Mutating a minibinder against a Hibiscus zinc finger protein

The target was a sequence from the BED zinc finger, hAT family dimerization domain protein of Hibiscus syriacus.

Target sequence: MDVRKTVVVVEDVDVSRSALQWCLSNLLRYSDSLTLLHVFSATKSMSKRKARMLRLQGYQLALSFKKICNFNFFNTNIEMIVTVGDREGRKIVAMVRDIGASAFVVGLHHQSFLYK

Starting binder: MSEPPSLHAEFRAPSLEKARRFSREIARSDPRARGAGVIENPDPDDPPGSANVLVMLPDDDDGRALFEEIKERAEASGLVFVEVVDDLAERAR

Predicted structure:
Amino acid sequence: MDVRKTVVVVEDVDVSRSALQWCLSNLLRYSDSLTLLHVFSATKSMSKRKARMLRLQGYQLALSFKKICNFNFFNTNIEMIVTVGDREGRKIVAMVRDIGASAFVVGLHHQSFLYK
Amino acid sequence: MSEPPSLHAEFRAPSLEKARRFSREIARSDPRARGAGVIENPDPDDPPGSANVLVMLPDDDDGRALFEEIKERAEASGLVFVEVVDDLAERAR
């Protein structure tokens, strides 16, 4: 019914992994819904092979984040989504809205314009 | 230390919502699956709005049997089998 939904942005940096671990310890509850969201950029000039490769790499990255959840005994209601956008921050906000998440989490680093 | 080999099966759904529904069903209900996720399709040659589901299974006799079960369920739900993705681990490294 009123399942609380949280999105964690998945990036290939240690601060993103630490942000997930913090969420598992401090924010997430057993019955919560978690979405592991990765957004990659694709340009019109990008080859189909390159775009497919980025897609698969994002999927594998999300799987590695799911393993972190499993090690912390959170393995219920996990969704993995790899999506494409030309403006990653805008895509993230749109996805959070579509999912109906009450929170999203991103690891902060020197290019953290995504947190707005 | 090497992990056991995995089989990755890819299916195309006609919409993101159908892909998400199927992915959640597999991830929640089948403990033999090692993972399932949704990949929005950037390929302009694919139907607009389509998305793929990638399912990670053991690469052994049990995983191959599970693949056949999942393929039947996917096709019954309107998904189309695309391929087995053999080189995922190489590309992720």

All structures and binding effects were computed rather than measured.

The first design changed the binder's glutamate 3 to alanine, aspartate 43 to serine and aspartate 45 to isoleucine. Predicted affinity fell sharply relative to the parent sequence, meaning the best design so far. These acidic loop residues had formed salt bridges, Glu3 with target Lys67 and the aspartates with target Lys48. Ile45 still touched Lys48, but none of the replacements could pair with its charge.

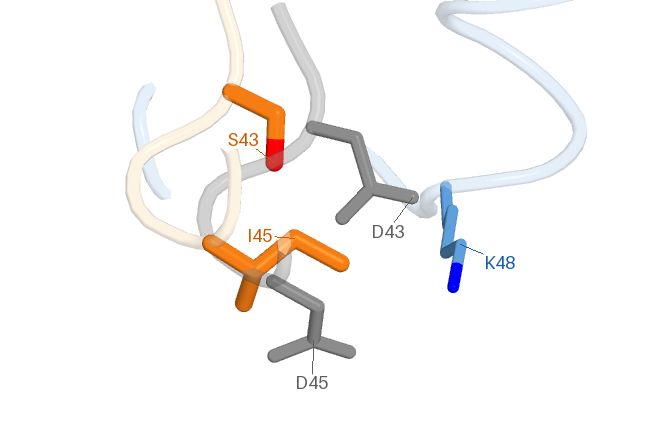
Aspartate 45 to isoleucine and aspartate 43 to serine near Lys48, with old side chains gray, new ones orange and target residues blue. In every panel, a dashed line is a polar contact in that particular model; the text follows the consensus of the predictions, so the two can differ.

With glutamate 10 to alanine, valine 38 to isoleucine and aspartate 43 to tyrosine, predicted affinity stood below that of the parent sequence. Ile38 kept its strand's backbone hydrogen bonds to target Met80 and Val82 and added packing on Glu79 and Ile81. However, the other mutations removed salt bridges to target Arg55 and Lys48, which may have outweighed that gain.

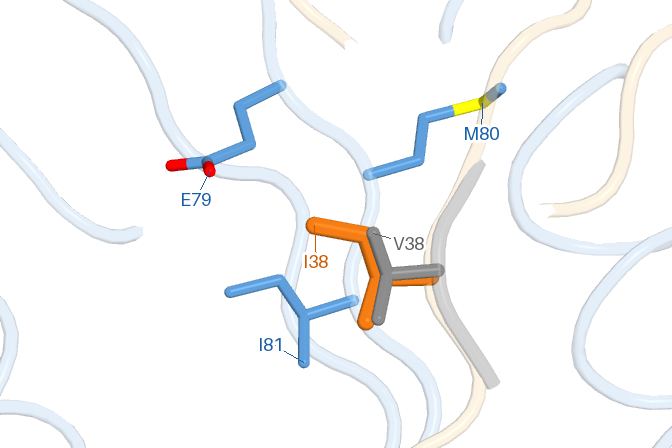
Valine 38 to isoleucine, with target Glu79, Met80 and Ile81.

The design combining leucine 16 to tyrosine, arginine 24 to threonine and methionine 56 to valine was predicted to bind much less tightly. Tyr16 and Val56 preserved contact with target Met95 and Leu63, respectively. The clearest loss was Arg24's salt bridge to target Glu79, which short, neutral threonine could not replace.

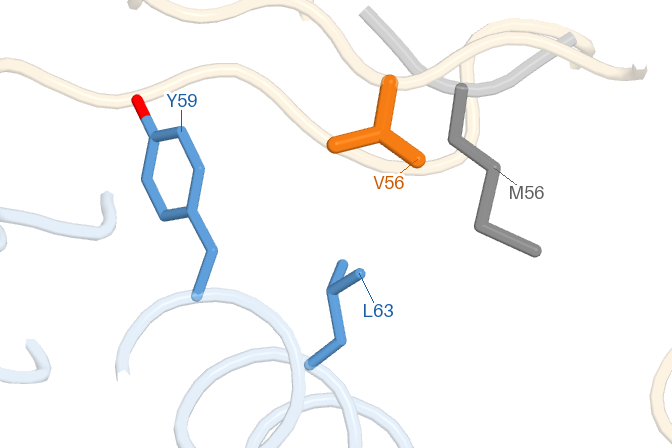
Methionine 56 to valine, with target Tyr59 and Leu63.

A binder carrying isoleucine 39 to leucine, glutamate 40 to arginine and leucine 88 to tyrosine greatly underperformed the parent sequence in predicted binding. The binder shifted, and the charge reversal traded a salt bridge with target Lys91 for one with Asp98. Leu39 remained against target Arg55 and Val82, while Tyr88 lost leucine's hydrophobic contact with target Leu56 and Tyr59.

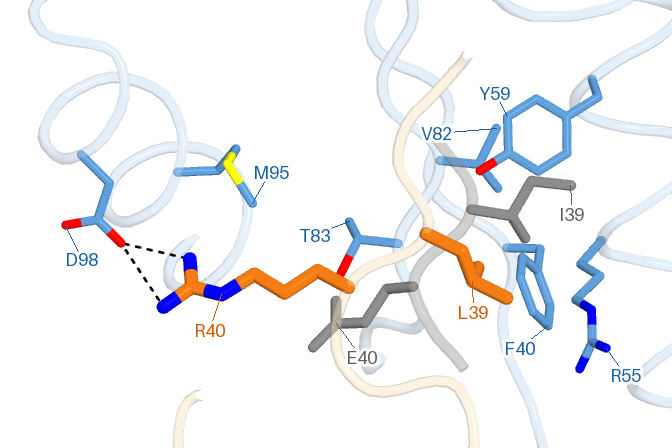
Glutamate 40 to arginine and isoleucine 39 to leucine, with target residues including Arg55, Tyr59, Val82 and Asp98.

After glutamate 10 to glutamine, glycine 35 to leucine and valine 85 to tryptophan, predicted affinity dropped steeply. Leu35 reached target Tyr59, Leu63 and Met80, and Trp85 reached Arg52. Yet neutral Gln10 gave up the bridge to target Arg55, and the binder moved, pulling its Leu88 off the target helix. The added bulk may have disturbed the fit.

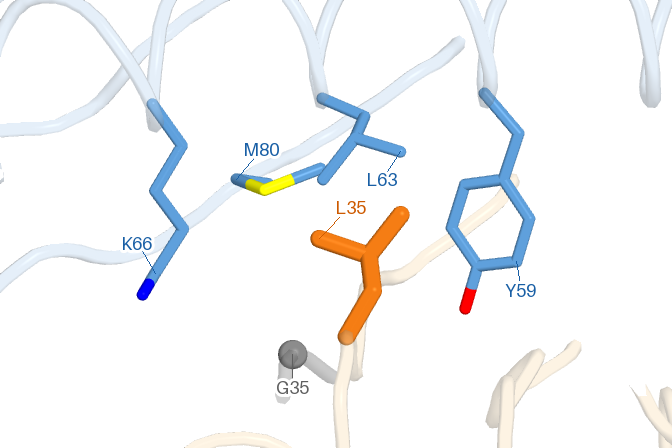
Glycine 35 to leucine, with target Tyr59, Leu63, Lys66 and Met80.

Mutating glycine 37 to isoleucine, isoleucine 39 to tryptophan and alanine 92 to leucine left predicted affinity below that of the parent sequence. The strand pairing slipped: binder residues 37 and 39 took over backbone hydrogen bonds previously made by 38 and 40. Trp39 lay on target Met95, away from isoleucine's site at Arg55 and Tyr59. On the binder's last helix, Leu92 added contact with target Leu56.

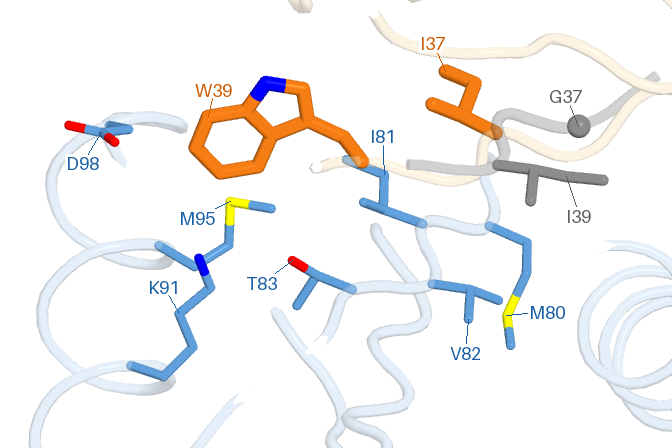
Isoleucine 39 to tryptophan and glycine 37 to isoleucine, with the old binder laid onto the new pose near target Met80, Val82 and Met95.

The design with histidine 8 to tyrosine, arginine 20 to isoleucine and leucine 54 to phenylalanine was expected to bind far more weakly. It could not be placed reliably, so its contacts were unknown. In the parent sequence, Arg20 had paired with target Glu79 and leaned on Ile81, while Leu54 had rested against target Tyr59.

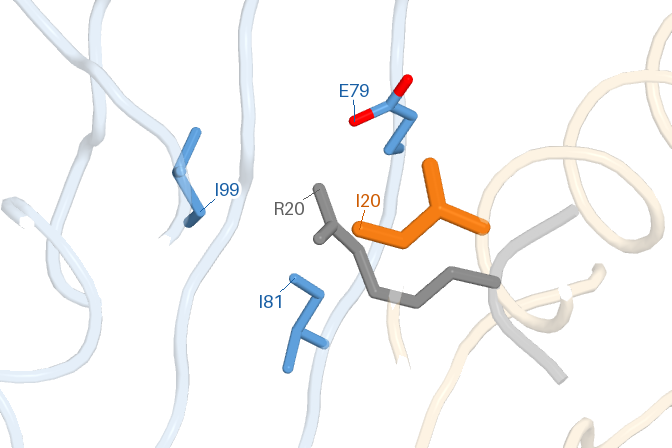
Arginine 20 to isoleucine, with target Glu79, Ile81 and Ile99.

A binder with arginine 20 to histidine, arginine 24 to lysine and asparagine 52 to aspartate fell far short of the parent sequence in predicted binding. Its placement was also uncertain. Both arginines, on the binder's first helix, had bridged to target Glu79. Lysine retains the charge, but neither it nor histidine reproduces arginine's broad hydrogen-bonding tip.

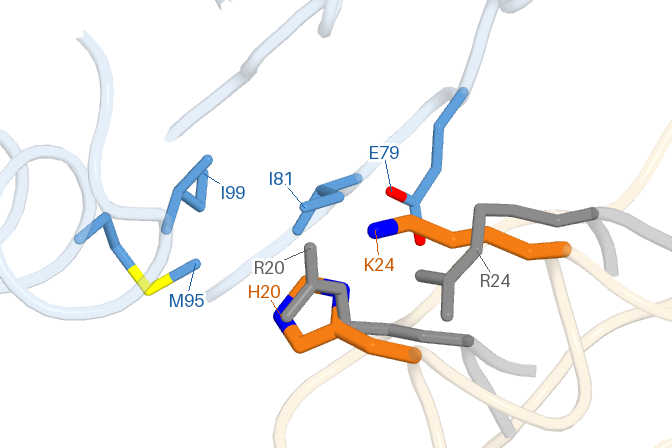
Arginine 20 to histidine and arginine 24 to lysine, with target Glu79, Ile81, Met95 and Ile99.

For arginine 20 to methionine, arginine 24 to alanine and alanine 27 to serine, predicted affinity fell substantially. Met20 kept the packing on target Ile81, and position 27 made no lasting contact before or after. Both bridges to target Glu79 vanished, suggesting that the arginines offered more than their hydrophobic stems.

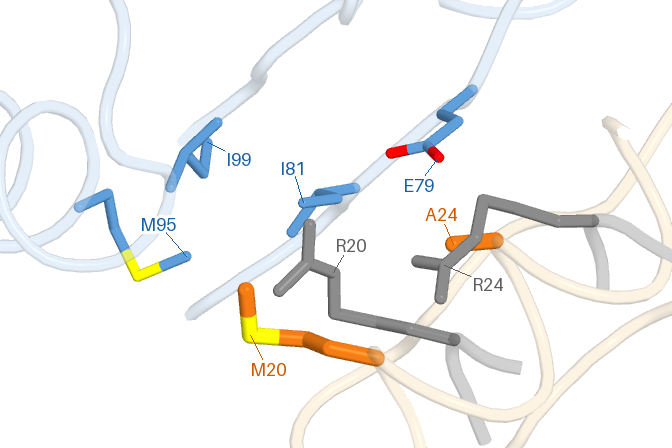
Arginine 20 to methionine and arginine 24 to alanine, with target Glu79, Ile81, Met95 and Ile99.

With arginine 20 to asparagine, glycine 37 to tryptophan and valine 55 to methionine, predicted affinity stood far below that of the parent sequence. No dependable binding arrangement emerged. Asparagine lacked the charge to complement target Glu79, and tryptophan may have crowded the space beside target Tyr59 and Met80. Binder Val55 had made no stable target contact.

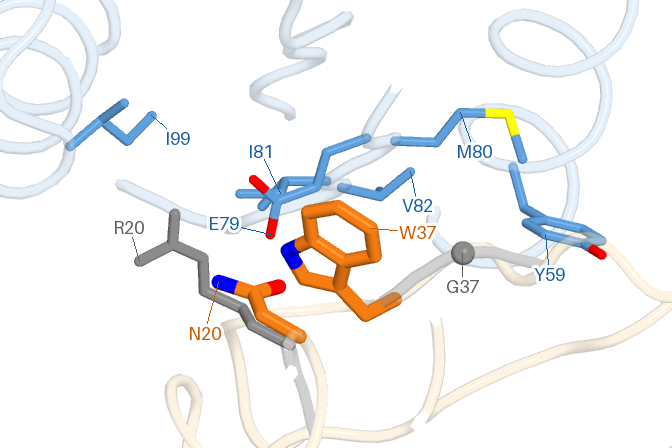
Glycine 37 to tryptophan and arginine 20 to asparagine, laid onto the earlier pose near target Tyr59, Glu79 and Met80.

The design combining glutamate 3 to lysine, valine 38 to alanine and isoleucine 39 to phenylalanine was predicted to bind about as tightly as the parent sequence, which was retained. Ala38 preserved the backbone pairing, and Phe39 still covered target Tyr59 and Val82, though not Arg55. Lys3 faced a like charge in target Lys67, suggesting that the original bridge there was dispensable.

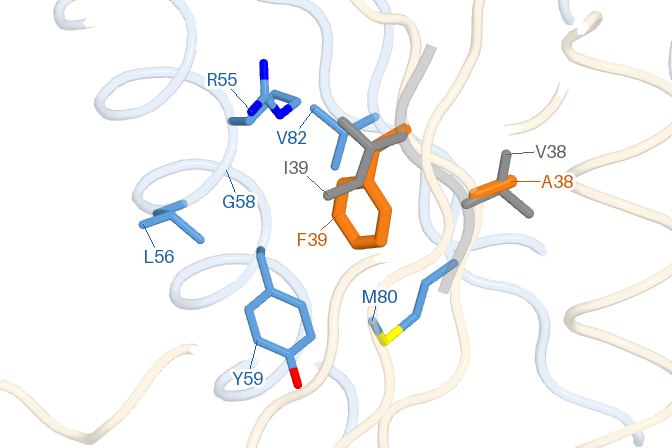
Isoleucine 39 to phenylalanine and valine 38 to alanine, with target residues including Arg55, Tyr59, Met80 and Val82.

A binder carrying isoleucine 39 to leucine, glutamate 72 to arginine and alanine 92 to leucine outperformed the parent sequence in predicted binding and replaced it. Leu39 kept isoleucine's contacts with target Arg55, Tyr59 and Val82, and position 72 stayed off the interface. Where alanine had touched only target Gln60, Leu92 also covered Leu56 and Gln57, a plausible source of the gain. Both leucines had appeared in designs that fared worse, so the accompanying mutations mattered.

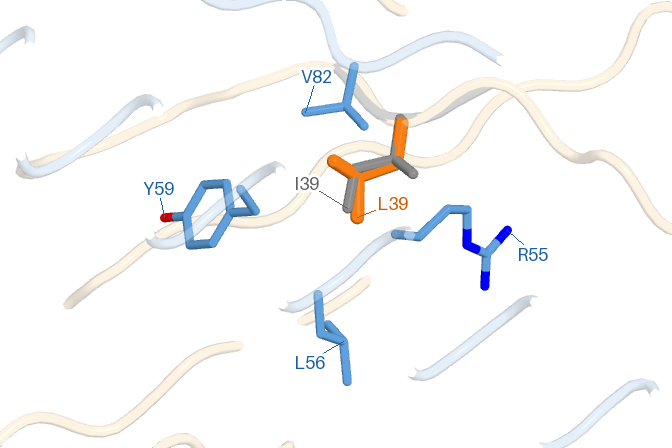
Isoleucine 39 to leucine, with target Arg55, Leu56, Tyr59 and Val82.

With glycine 35 to alanine, proline 42 to valine and valine 85 to isoleucine, predicted affinity rose, and all three were carried forward. In the immediate parent, loop residue Pro42 had touched target Ala51 and Val84; branched Val42 also reached Phe40, Arg52 and Arg55. Ala35 met target Lys66, Ile85 met Leu56, and binder Asp43 gained a bridge to Arg52. These modest changes probably filled gaps without crowding.

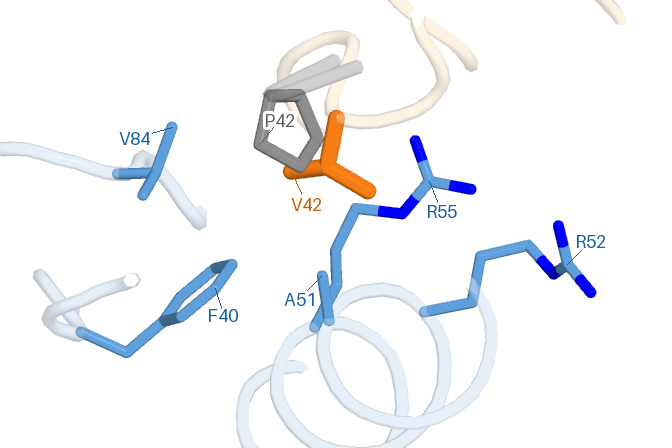
Proline 42 to valine, with target Phe40, Ala51, Arg52, Arg55 and Val84.

After leucine 16 to phenylalanine, glycine 37 to alanine and asparagine 52 to aspartate, predicted affinity stood above that of the parent sequence, and this design took its place. Leu16 had only grazed target Met95, whereas the phenylalanine ring lay on Met95 and Ile81. Ala37's methyl group settled against target Tyr59 and Met80. Asp52 turned a marginal contact with target Arg55 into a salt bridge, this time with both Glu79-binding arginines present.

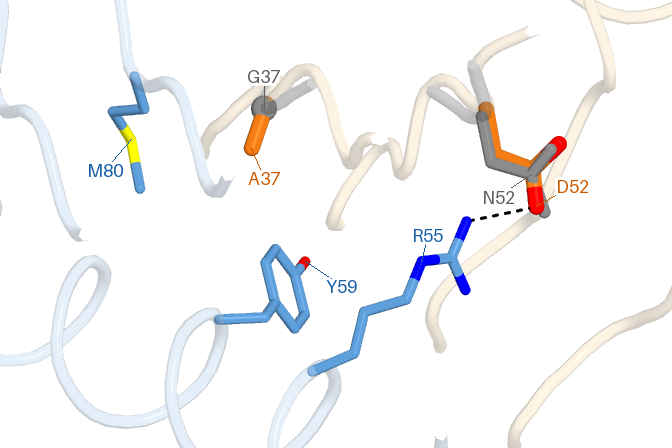
Glycine 37 to alanine and asparagine 52 to aspartate, with target Arg55, Tyr59 and Met80.

The design with glutamate 10 to aspartate, arginine 20 to tryptophan and leucine 92 to threonine was predicted to bind much less tightly. Asp10, apparently too short, lost the bridge to target Arg55. Trp20 touched target Ile81 but gave up the bridge to Glu79. Thr92 hydrogen bonded to target Gln57 and Gln60 while losing leucine's contact with Met53.

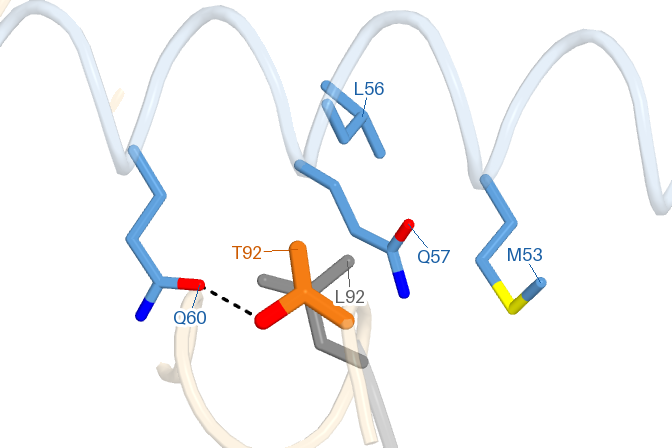
Leucine 92 to threonine, with target Met53, Leu56, Gln57 and Gln60.

A binder carrying alanine 37 to isoleucine, valine 42 to leucine and aspartate 45 to glutamate underperformed the parent sequence in predicted binding. Ile37 additionally reached target Leu63 and Val82, but binder Leu39 lost contact with Tyr59. Leu42 no longer touched target Arg52 or Arg55, and Glu45 lost the bridge to Lys48. Larger side chains seemed to fit this strand and loop less well.

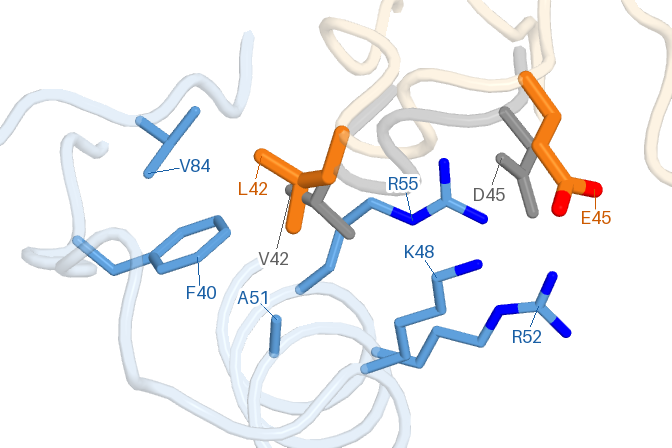
Valine 42 to leucine and aspartate 45 to glutamate, with target residues including Lys48, Arg52, Arg55 and Val84.

The best design was the one that introduced Phe16, Ala37 and Asp52, while inheriting Ala35, Leu39, Val42, Arg72, Ile85 and Leu92. Its interface was modelled with confidence, and its predicted binding far exceeded that of the starting binder.

Final binder: MSEPPSLHAEFRAPSFEKARRFSREIARSDPRARAAAVLENVDPDDPPGSADVLVMLPDDDDGRALFEEIKRRAEASGLVFVEVIDDLAERLR

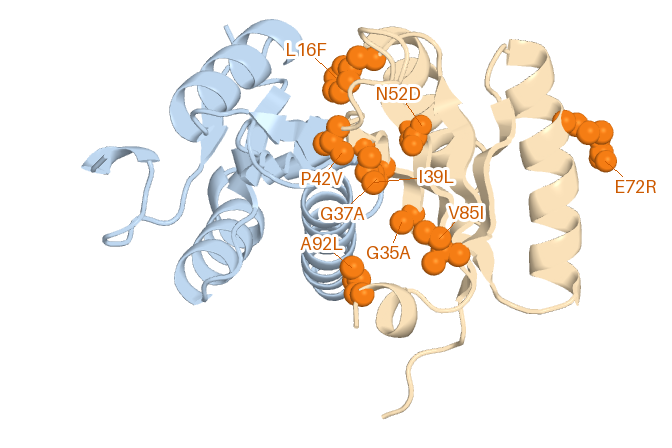
The whole final complex, with the target pale blue, the binder pale orange and side chains that differ from the start as orange spheres.

Because mutations were always tested together, individual contributions remain inferences. The predictions favor a binder strand whose residues 38 and 40 pair through the backbone with target Met80 and Val82. Around it, they favor well-sized hydrophobic side chains: alanine at binder positions 35 and 37, leucine at 39 against target Tyr59, valine at 42 against Phe40 and Val84, and phenylalanine at 16 against Ile81 and Met95. Binder Ile85, Leu88 and Leu92 cover the target helix around Leu56.

The predictions also favor complementary charges: binder Arg20 and Arg24 for target Glu79, Glu10 and Asp52 for target Arg55, Asp43 and Asp45 for target Lys48, and Glu40 for target Lys91. Every design that replaced Glu10, Arg20 or Arg24 had weaker predicted binding, even when the charge was kept. They argue against giving up these bridges for extra packing, and against bulky residues at binder positions 35 and 37, which may disturb the strand pairing.